# Mutating a minibinder against a Bacillota DNA-packaging protein

The target is a DNA-packaging protein from Bacillota.

Target sequence: MAVTAEYLAKLRRAVRRGENAEVDAELTDIIEECRLDLIGLGVLESKANDEADALILGAIRCFVRWKFGLNNDEAAVNREDYMTMRDEIRKKVAYCTSATE

Starting binder sequence: MKISENYDFELLKKLSLKEAKEIFKELAPLLKKFLKERGLTVIDENDEYNNEFYIDGPGFHQSVSLRSNGTIRYGNKPVKSVEELFKKIDED

In silico complex, binder last:
């Protein structure tokens, strides 16, 4: 699923940047990487791509903060936060099991 | 309202997550008042899973967050009090 402009704007705020084509490209790649990480661990694709879901947004925010930029002295804190939120997502049946199978 | 202009954020580490989030939300009116005189806007992104304020203006983009370990961060840097937070905003 493509990353919408609205979602991208939210993640730009998380990394404290204004609108910029190079920033947007890097963020898009990282957001898509996060979605694939969640899917690879058993999260439903429909949930990983659900831009309205607050828990998914929280996880992606932490992931982006961890991965964005080269001189990220606080990467370990953001990685820890991501791992915590990812664990929360994986514990929820609704995020990992299709209701209509 | 428990929060004040010199509130010590280390006190949040002694509270349950729910209590800390409620105090963190109280920061909104303090931030709005402080930032209005500086031409900056606060964006409140607090919800069940998120504890975030963003500060936005021409050429100014910053975050204030309550992290999972109980610390308050301005961007990626911990701040120990409301006073320190506001000082860092002014220095930016």
């Amino acid at each position: 699923m493509a990353v919408t402009a609205e979602y991208l704007a939210k993640l730009r705020r998380a990394v404290r940047r204004g609108e910029n084509a190079e920033v947007d490209a890097e963020l898009t790649d990282i957001i898509e990487e996060c979605r694939l990480d969640l899917i690879g661990l058993g999260v439903l694709e429909s949930k990983a791509n659900d831009e309205a879901d607050a828990l998914i947004l929280g996880a992606i925010r932490c992931f982006v903060r961890w991965k964005f930029g080269l001189n990220n002295d606080e990467a370990a804190v953001n990685r820890e936060d991501y791992m915590t939120m990812r664990d929360e997502i994986r514990k929820k049946v609704a995020y990992c099991t299709s209701a209509t199978e | 309202m428990k929060i004040s202009e010199n509130y010590d954020f280390e006190l949040l580490k002694k509270l349950s997550l729910k209590e800390a989030k409620e105090i963190f939300k109280e920061l909104a009116p303090l931030l709005k008042k402080f930032l209005k005189e500086r031409g900056l806007t606060v964006i409140d992104e607090n919800d069940e899973y998120n504890n975030e304020f963003y500060i936005d203006g021409p050429g100014f983009h910053q975050s204030v967050s309550l992290r999972s370990n109980g610390t308050i961060r301005y961007g990626n840097k911990p701040v120990k009090s409301v006073e320190e937070l506001f000082k860092k905003i002014d220095e930016d």

All structures and binding effects here are predicted from modelled interfaces rather than measured.

## Asn50 to Glu, His61 to Asn and Arg73 to Tyr

Do these binder mutations favour or disfavour binding? They are predicted to disfavour it strongly.

In the starting design, our baseline, loop residue Asn50 hydrogen-bonds to the target's Arg61 and Ala54 backbone. On the binder's strands, His61 rests against target Arg16, Arg17 and Gly18, while Arg73 forms a salt bridge with target Glu74 and touches Val77. The mutant has no reliable placement, and no single mutation can be blamed.

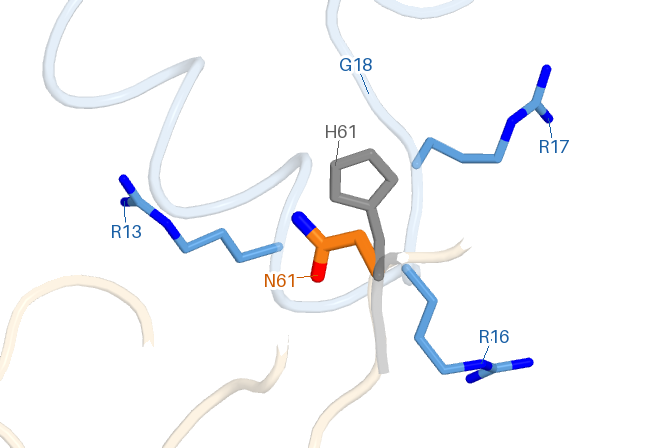
His61 to Asn, overlaid on the baseline pose near target Arg13, Arg16, Arg17 and Gly18, with the old side chain gray, the new one orange and target residues blue. Dashes in these pictures mark polar contacts in a single prediction; only those that persist from model to model count as bonds in the text.

## Arg73 to Trp

Would I regret ordering this mutant? No, predicted binding improves, and it becomes the baseline.

This fourth-strand position gives up target Glu74 and Val77, and tryptophan finds no steady partner. The binder shifts, losing Asn50's hydrogen bonds and Glu52's packing against target Arg61. In exchange, binder Glu45 forms salt bridges with target Arg13 and Arg61, and binder Asp47 with Arg61. The benefit may therefore be indirect.

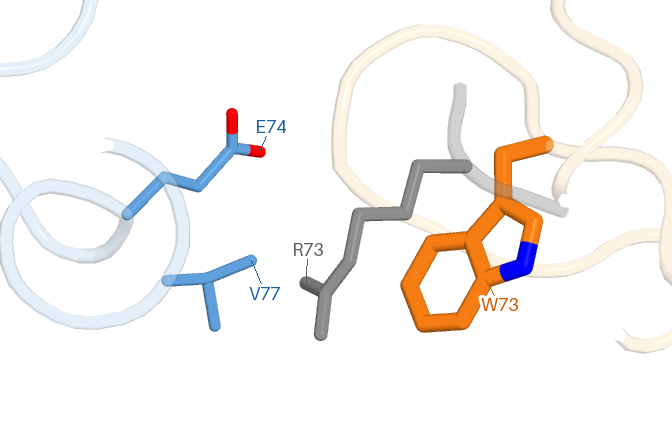
Arg73 to Trp beside target Glu74 and Val77.

## Asp47 to Lys and Glu52 to Asp

Is this pair expected to increase affinity? No; a large decrease is expected.

Loop residue Asp47 pairs with target Arg61, and second-strand Glu52 with target Arg65. Lysine reverses one charge and aspartate shortens the other's reach. Either could break a salt bridge, though the mutant's pose is too uncertain to tell.

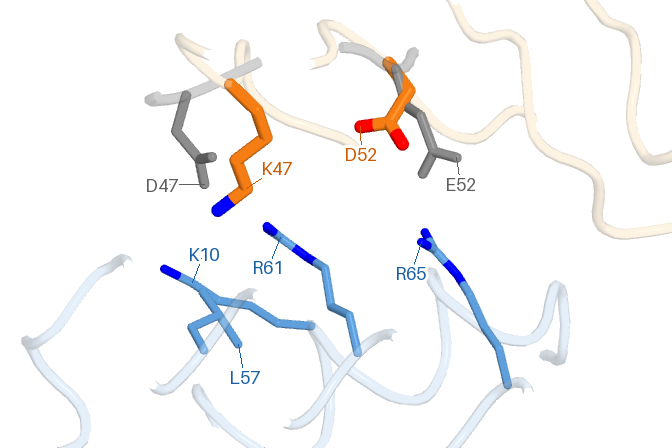
Asp47 to Lys and Glu52 to Asp, overlaid on the baseline pose near target Lys10, Leu57, Arg61 and Arg65.

## Gln62 to Trp

What does this mutation do to the interaction? It greatly loosens the modelled interaction.

Gln62, on the third strand, only grazes target Arg16, yet with tryptophan no dependable pose emerges. The large ring may not fit, but so light a contact explains little.

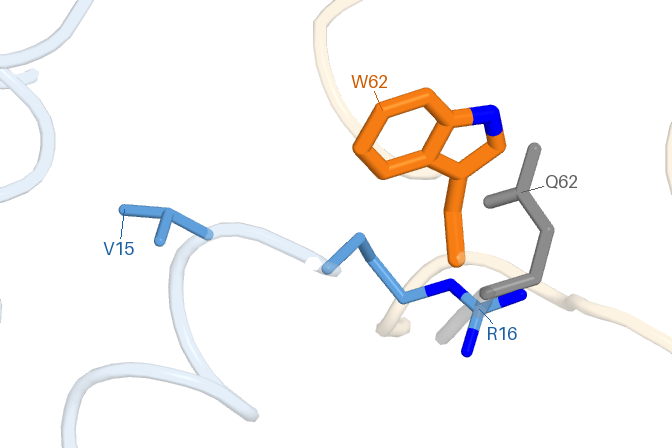
Gln62 to Trp beside target Val15 and Arg16.

## Gly75 to Glu

Does glutamate here favour or disfavour binding? It strongly disfavours predicted binding.

Gly75 lies in a loop, brushing target Arg16 and Glu74. The mutant cannot be placed with confidence. Perhaps the loop needs glycine's small size or backbone freedom.

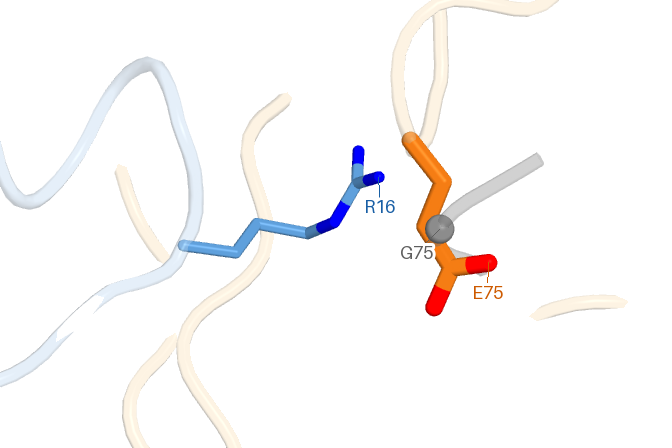
Gly75 to Glu beside target Arg16.

## Tyr54 to Trp and Gln62 to Glu

Would I regret ordering this pair? Probably; predicted binding gets much worse.

Second-strand Tyr54 leans on target Arg13, and Gln62 lightly touches target Arg16. A larger ring and an acid both sound plausible beside arginines, but together they give no trustworthy pose, and their effects cannot be separated.

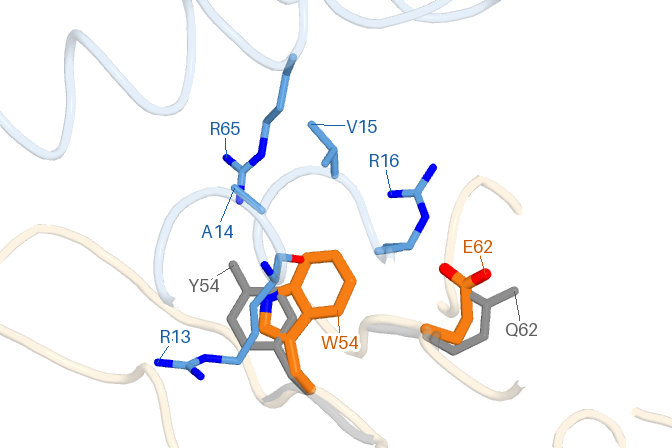
Tyr54 to Trp and Gln62 to Glu, overlaid on the baseline pose near target Arg13, Ala14, Arg16 and Arg65.

## Glu52 to Lys

Is lysine here expected to raise affinity? No; a steep drop is expected.

The baseline's Glu52 forms a salt bridge with target Arg65. Lysine would bring like charges together, which probably explains why the mutant finds no settled placement.

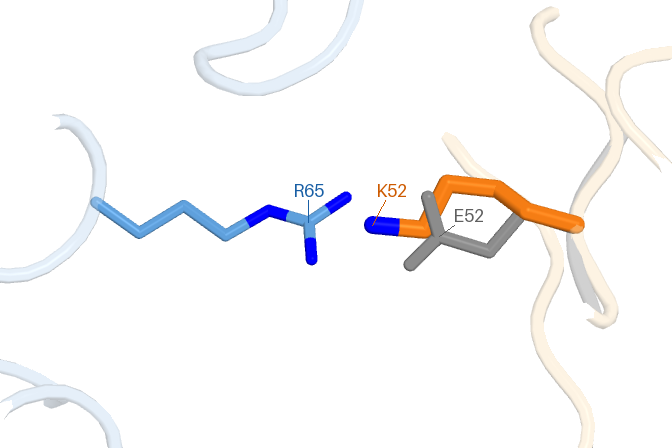
Glu52 to Lys, overlaid on the baseline pose near target Arg65.

## Glu45 to Arg and Asn76 to Asp

What do these loop mutations do to the interaction? They are predicted to loosen it severely.

Glu45 pairs with target Arg13 and Arg61, while Asn76 sits against target Glu74. Each replacement could repel its neighbours, but without a reliable mutant pose this remains an inference.

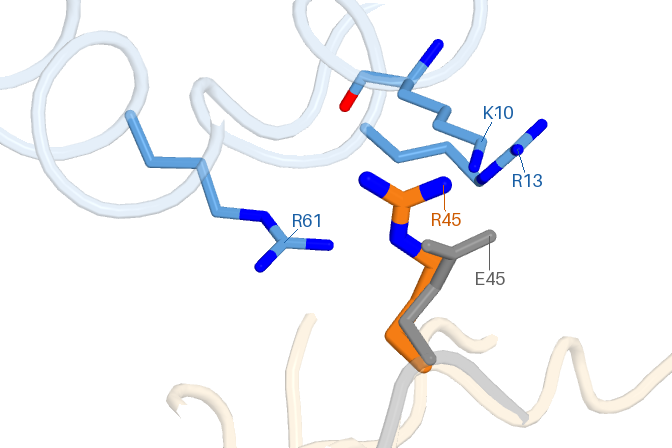
Glu45 to Arg, overlaid on the baseline pose near target Lys10, Arg13 and Arg61.

## Asp47 to Leu

Does leucine here favour or disfavour binding? It heavily disfavours computed binding.

Leucine cannot keep Asp47's salt bridge to target Arg61, and the pose becomes uncertain. This baseline seems to need the acid, since even a neutral replacement is costly.

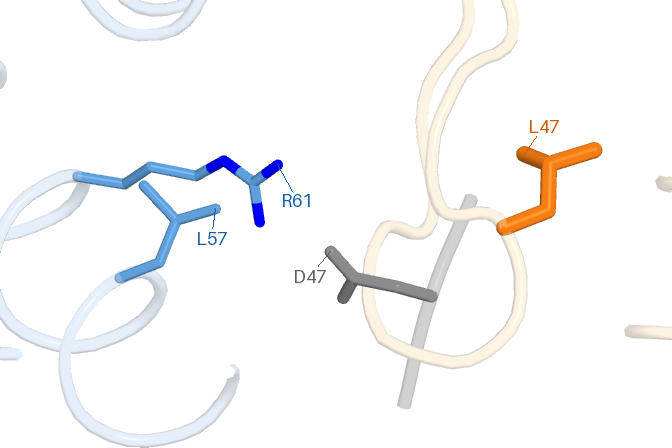
Asp47 to Leu, overlaid on the baseline pose near target Leu57 and Arg61.

## Ile43 to Gln and Asn76 to Ser

Would I regret ordering this double mutant? No, predicted binding improves greatly, and both mutations join Trp73 in the baseline.

First-strand position 43 still touches target Arg13, and position 76 still touches target Glu74, but the binder shifts. Its Asn50 regains hydrogen bonds to the target's Ala54 backbone and Arg61, and its Tyr49 trades target Met85 for Glu88. Binder Glu45 and Asp47 lose their bridges to Arg61. Neutral polar side chains may suit these charged neighbours, though neither mutation can take sole credit.

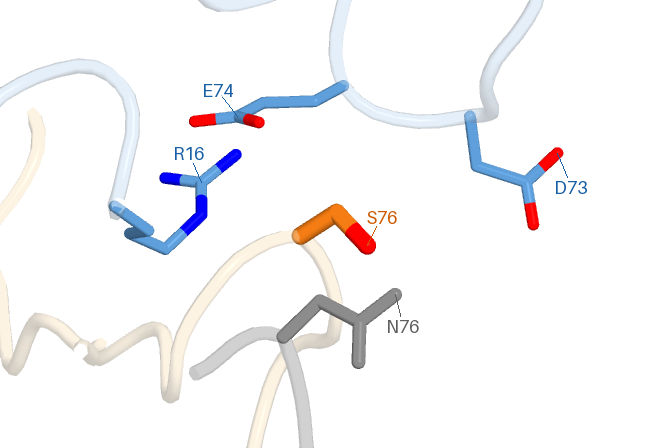
Asn76 to Ser beside target Arg16, Asp73 and Glu74.

## Leu15 to Met, Glu37 to Lys and Arg67 to Ser

Is this trio expected to increase affinity? Yes, an increase is expected, and all three enter the baseline.

Loop position 15 and helix position 37 make no steady target contact before or after. Third-strand Arg67 bridges to target Glu74 and Asp81 and contacts Val77 and Asn78, but lies close to the target's positive Arg65. Serine merely brushes Val77 and Asp81, so relief of repulsion may outweigh the lost contacts, although this mutation is not tested alone.

Elsewhere, binder Tyr49 leaves target Glu88 and gains a backbone hydrogen bond to Arg61. Binder Ser68 loses packing against target Asp81, and binder Lys77 its bridge to target Asp73.

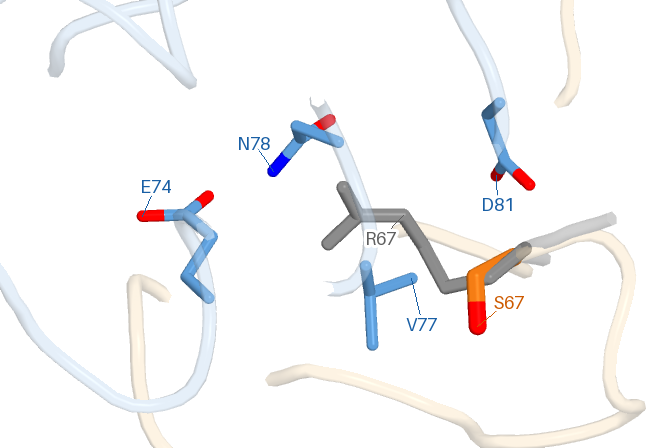
Arg67 to Ser beside target Glu74, Val77, Asn78 and Asp81.

## Tyr7 to Ile and Tyr49 to Asp

What does replacing these loop tyrosines do to the interaction? It sharply loosens the predicted interaction.

Tyr7 has no lasting target contact, whereas Tyr49 lies against target Ala54 and Leu55. Aspartate is probably a poor match for that nonpolar patch, but the mutant has no dependable pose, and Ile7 could also contribute.

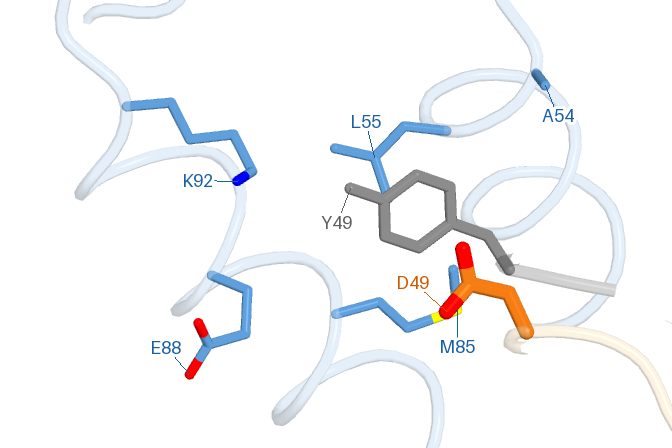
Tyr49 to Asp beside target Ala54, Leu55, Met85, Glu88 and Lys92.

## Gly75 to Lys and Ser76 to Asp

Does this pair favour or disfavour binding? It strongly disfavours modelled binding.

Lys75 keeps glycine's faint contact with target Arg16 but not Glu74. Asp76 touches target Glu74, as serine does, and adds Asn72. Binder Ser65 loses its hydrogen bond to target Arg65. Placing acid against acid, losing glycine, or both may account for the decline.

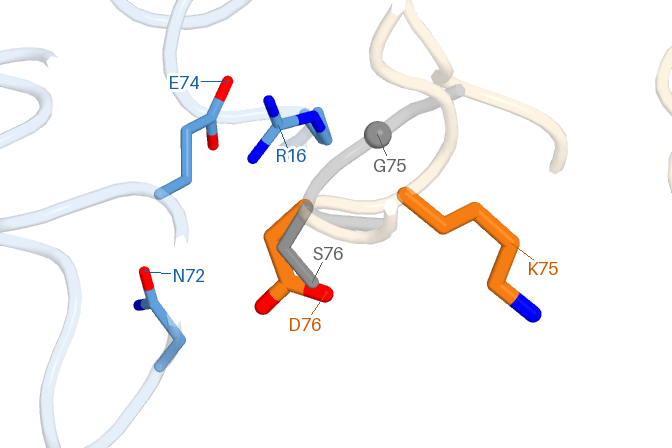
Gly75 to Lys and Ser76 to Asp beside target Arg16, Asn72 and Glu74.

## Glu45 to Trp and Trp73 to His

Would I regret ordering this combination? Probably; computed binding is far worse.

Position 45 goes from grazing target Arg13 to resting on Lys10 and Leu57. Trp73, which in this baseline covers target Asp73, Glu74 and Val77, becomes a histidine with no steady contact. Binder Asp56 gains a salt bridge to target Arg13, but binder Ser63 and Ser65 lose hydrogen bonds to target Arg65, and Ser68 its backbone bond to target Asp81. The losses apparently outweigh the gains.

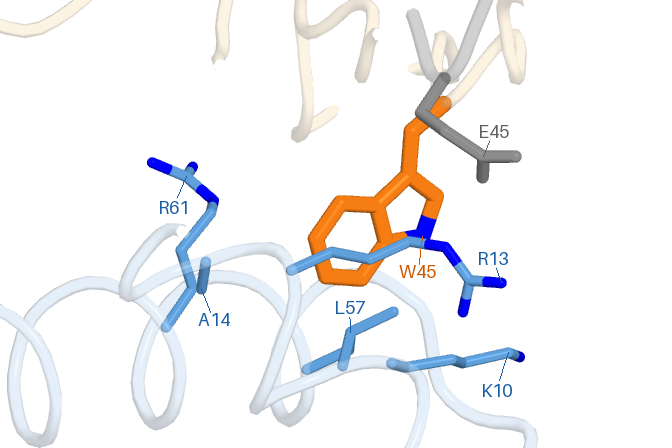
Glu45 to Trp beside target Lys10, Arg13, Leu57 and Arg61.

## Ser67 to Asn

Is asparagine here expected to increase affinity? No; essentially no change is expected, so the baseline keeps serine.

Asn67 hydrogen-bonds to target Asp81, which serine only brushes, but binder Ser68 loses its backbone bond to that same residue. The two effects may cancel.

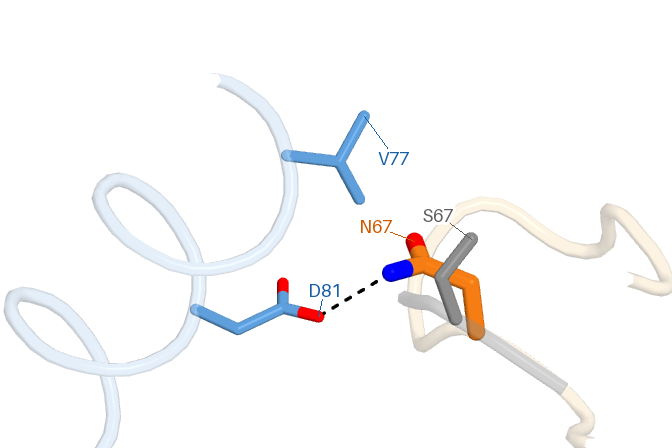
Ser67 to Asn beside target Val77 and Asp81.

## Asn51 to Asp, Trp73 to Phe and Gly75 to Asn

What do these mutations do to the interaction? They are predicted to loosen it greatly.

Loop residue Asn51 skims target Arg61, Trp73 covers target Asp73, Glu74 and Val77, and Gly75 grazes target Arg16 and Glu74. A smaller ring or the loss of glycine could hurt, but the mutant's uncertain placement leaves the cause open.

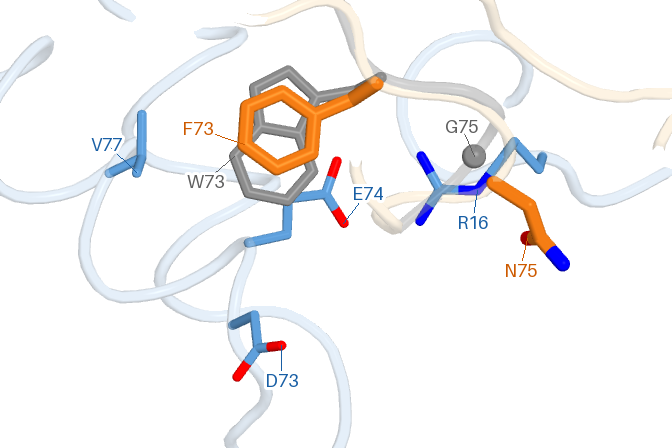
Trp73 to Phe and Gly75 to Asn, overlaid on the baseline pose near target Arg16, Asp73, Glu74 and Val77.

## What this target wants from a binder

The best design carries Met15, Lys37, Gln43, Ser67, Trp73 and Ser76, and is predicted to bind far better than the start.

Final sequence: MKISENYDFELLKKMSLKEAKEIFKELAPLLKKFLKKRGLTVQDENDEYNNEFYIDGPGFHQSVSLSSNGTIWYGSKPVKSVEELFKKIDED

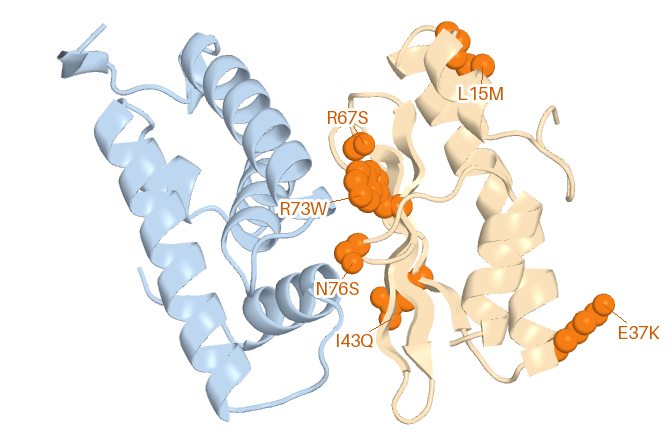
The final complex, with the target pale blue, the binder pale orange and side chains that differ from the start as orange spheres.

The predictions favour acidic and neutral polar partners for the target's arginines. Binder Glu52 bridges to Arg61 and Arg65, while binder Gln43 hydrogen-bonds to Arg13, Asn50 to Arg61, Ser63 to Arg16 and Arg65, and Ser65 to Arg65.

Binder rings supply the packing: Tyr49 on target Ala54 and Leu55, Tyr54 on target Arg13 and Ala14, His61 on target Arg16 through Gly18, and Trp73 on target Asp73, Glu74 and Val77. Near the target's acids, small neutral residues appear suitable: serine or asparagine at 67 and Ser68 by Asp81, and Ser76 by Glu74.

The predictions argue against a positive charge at binder position 52, tryptophan at 62, replacing Gly75, and removing Asp47 while it bridges to target Arg61. Acids at 49 or 76 and smaller rings at 73 also look risky, though that evidence comes only from combined mutations.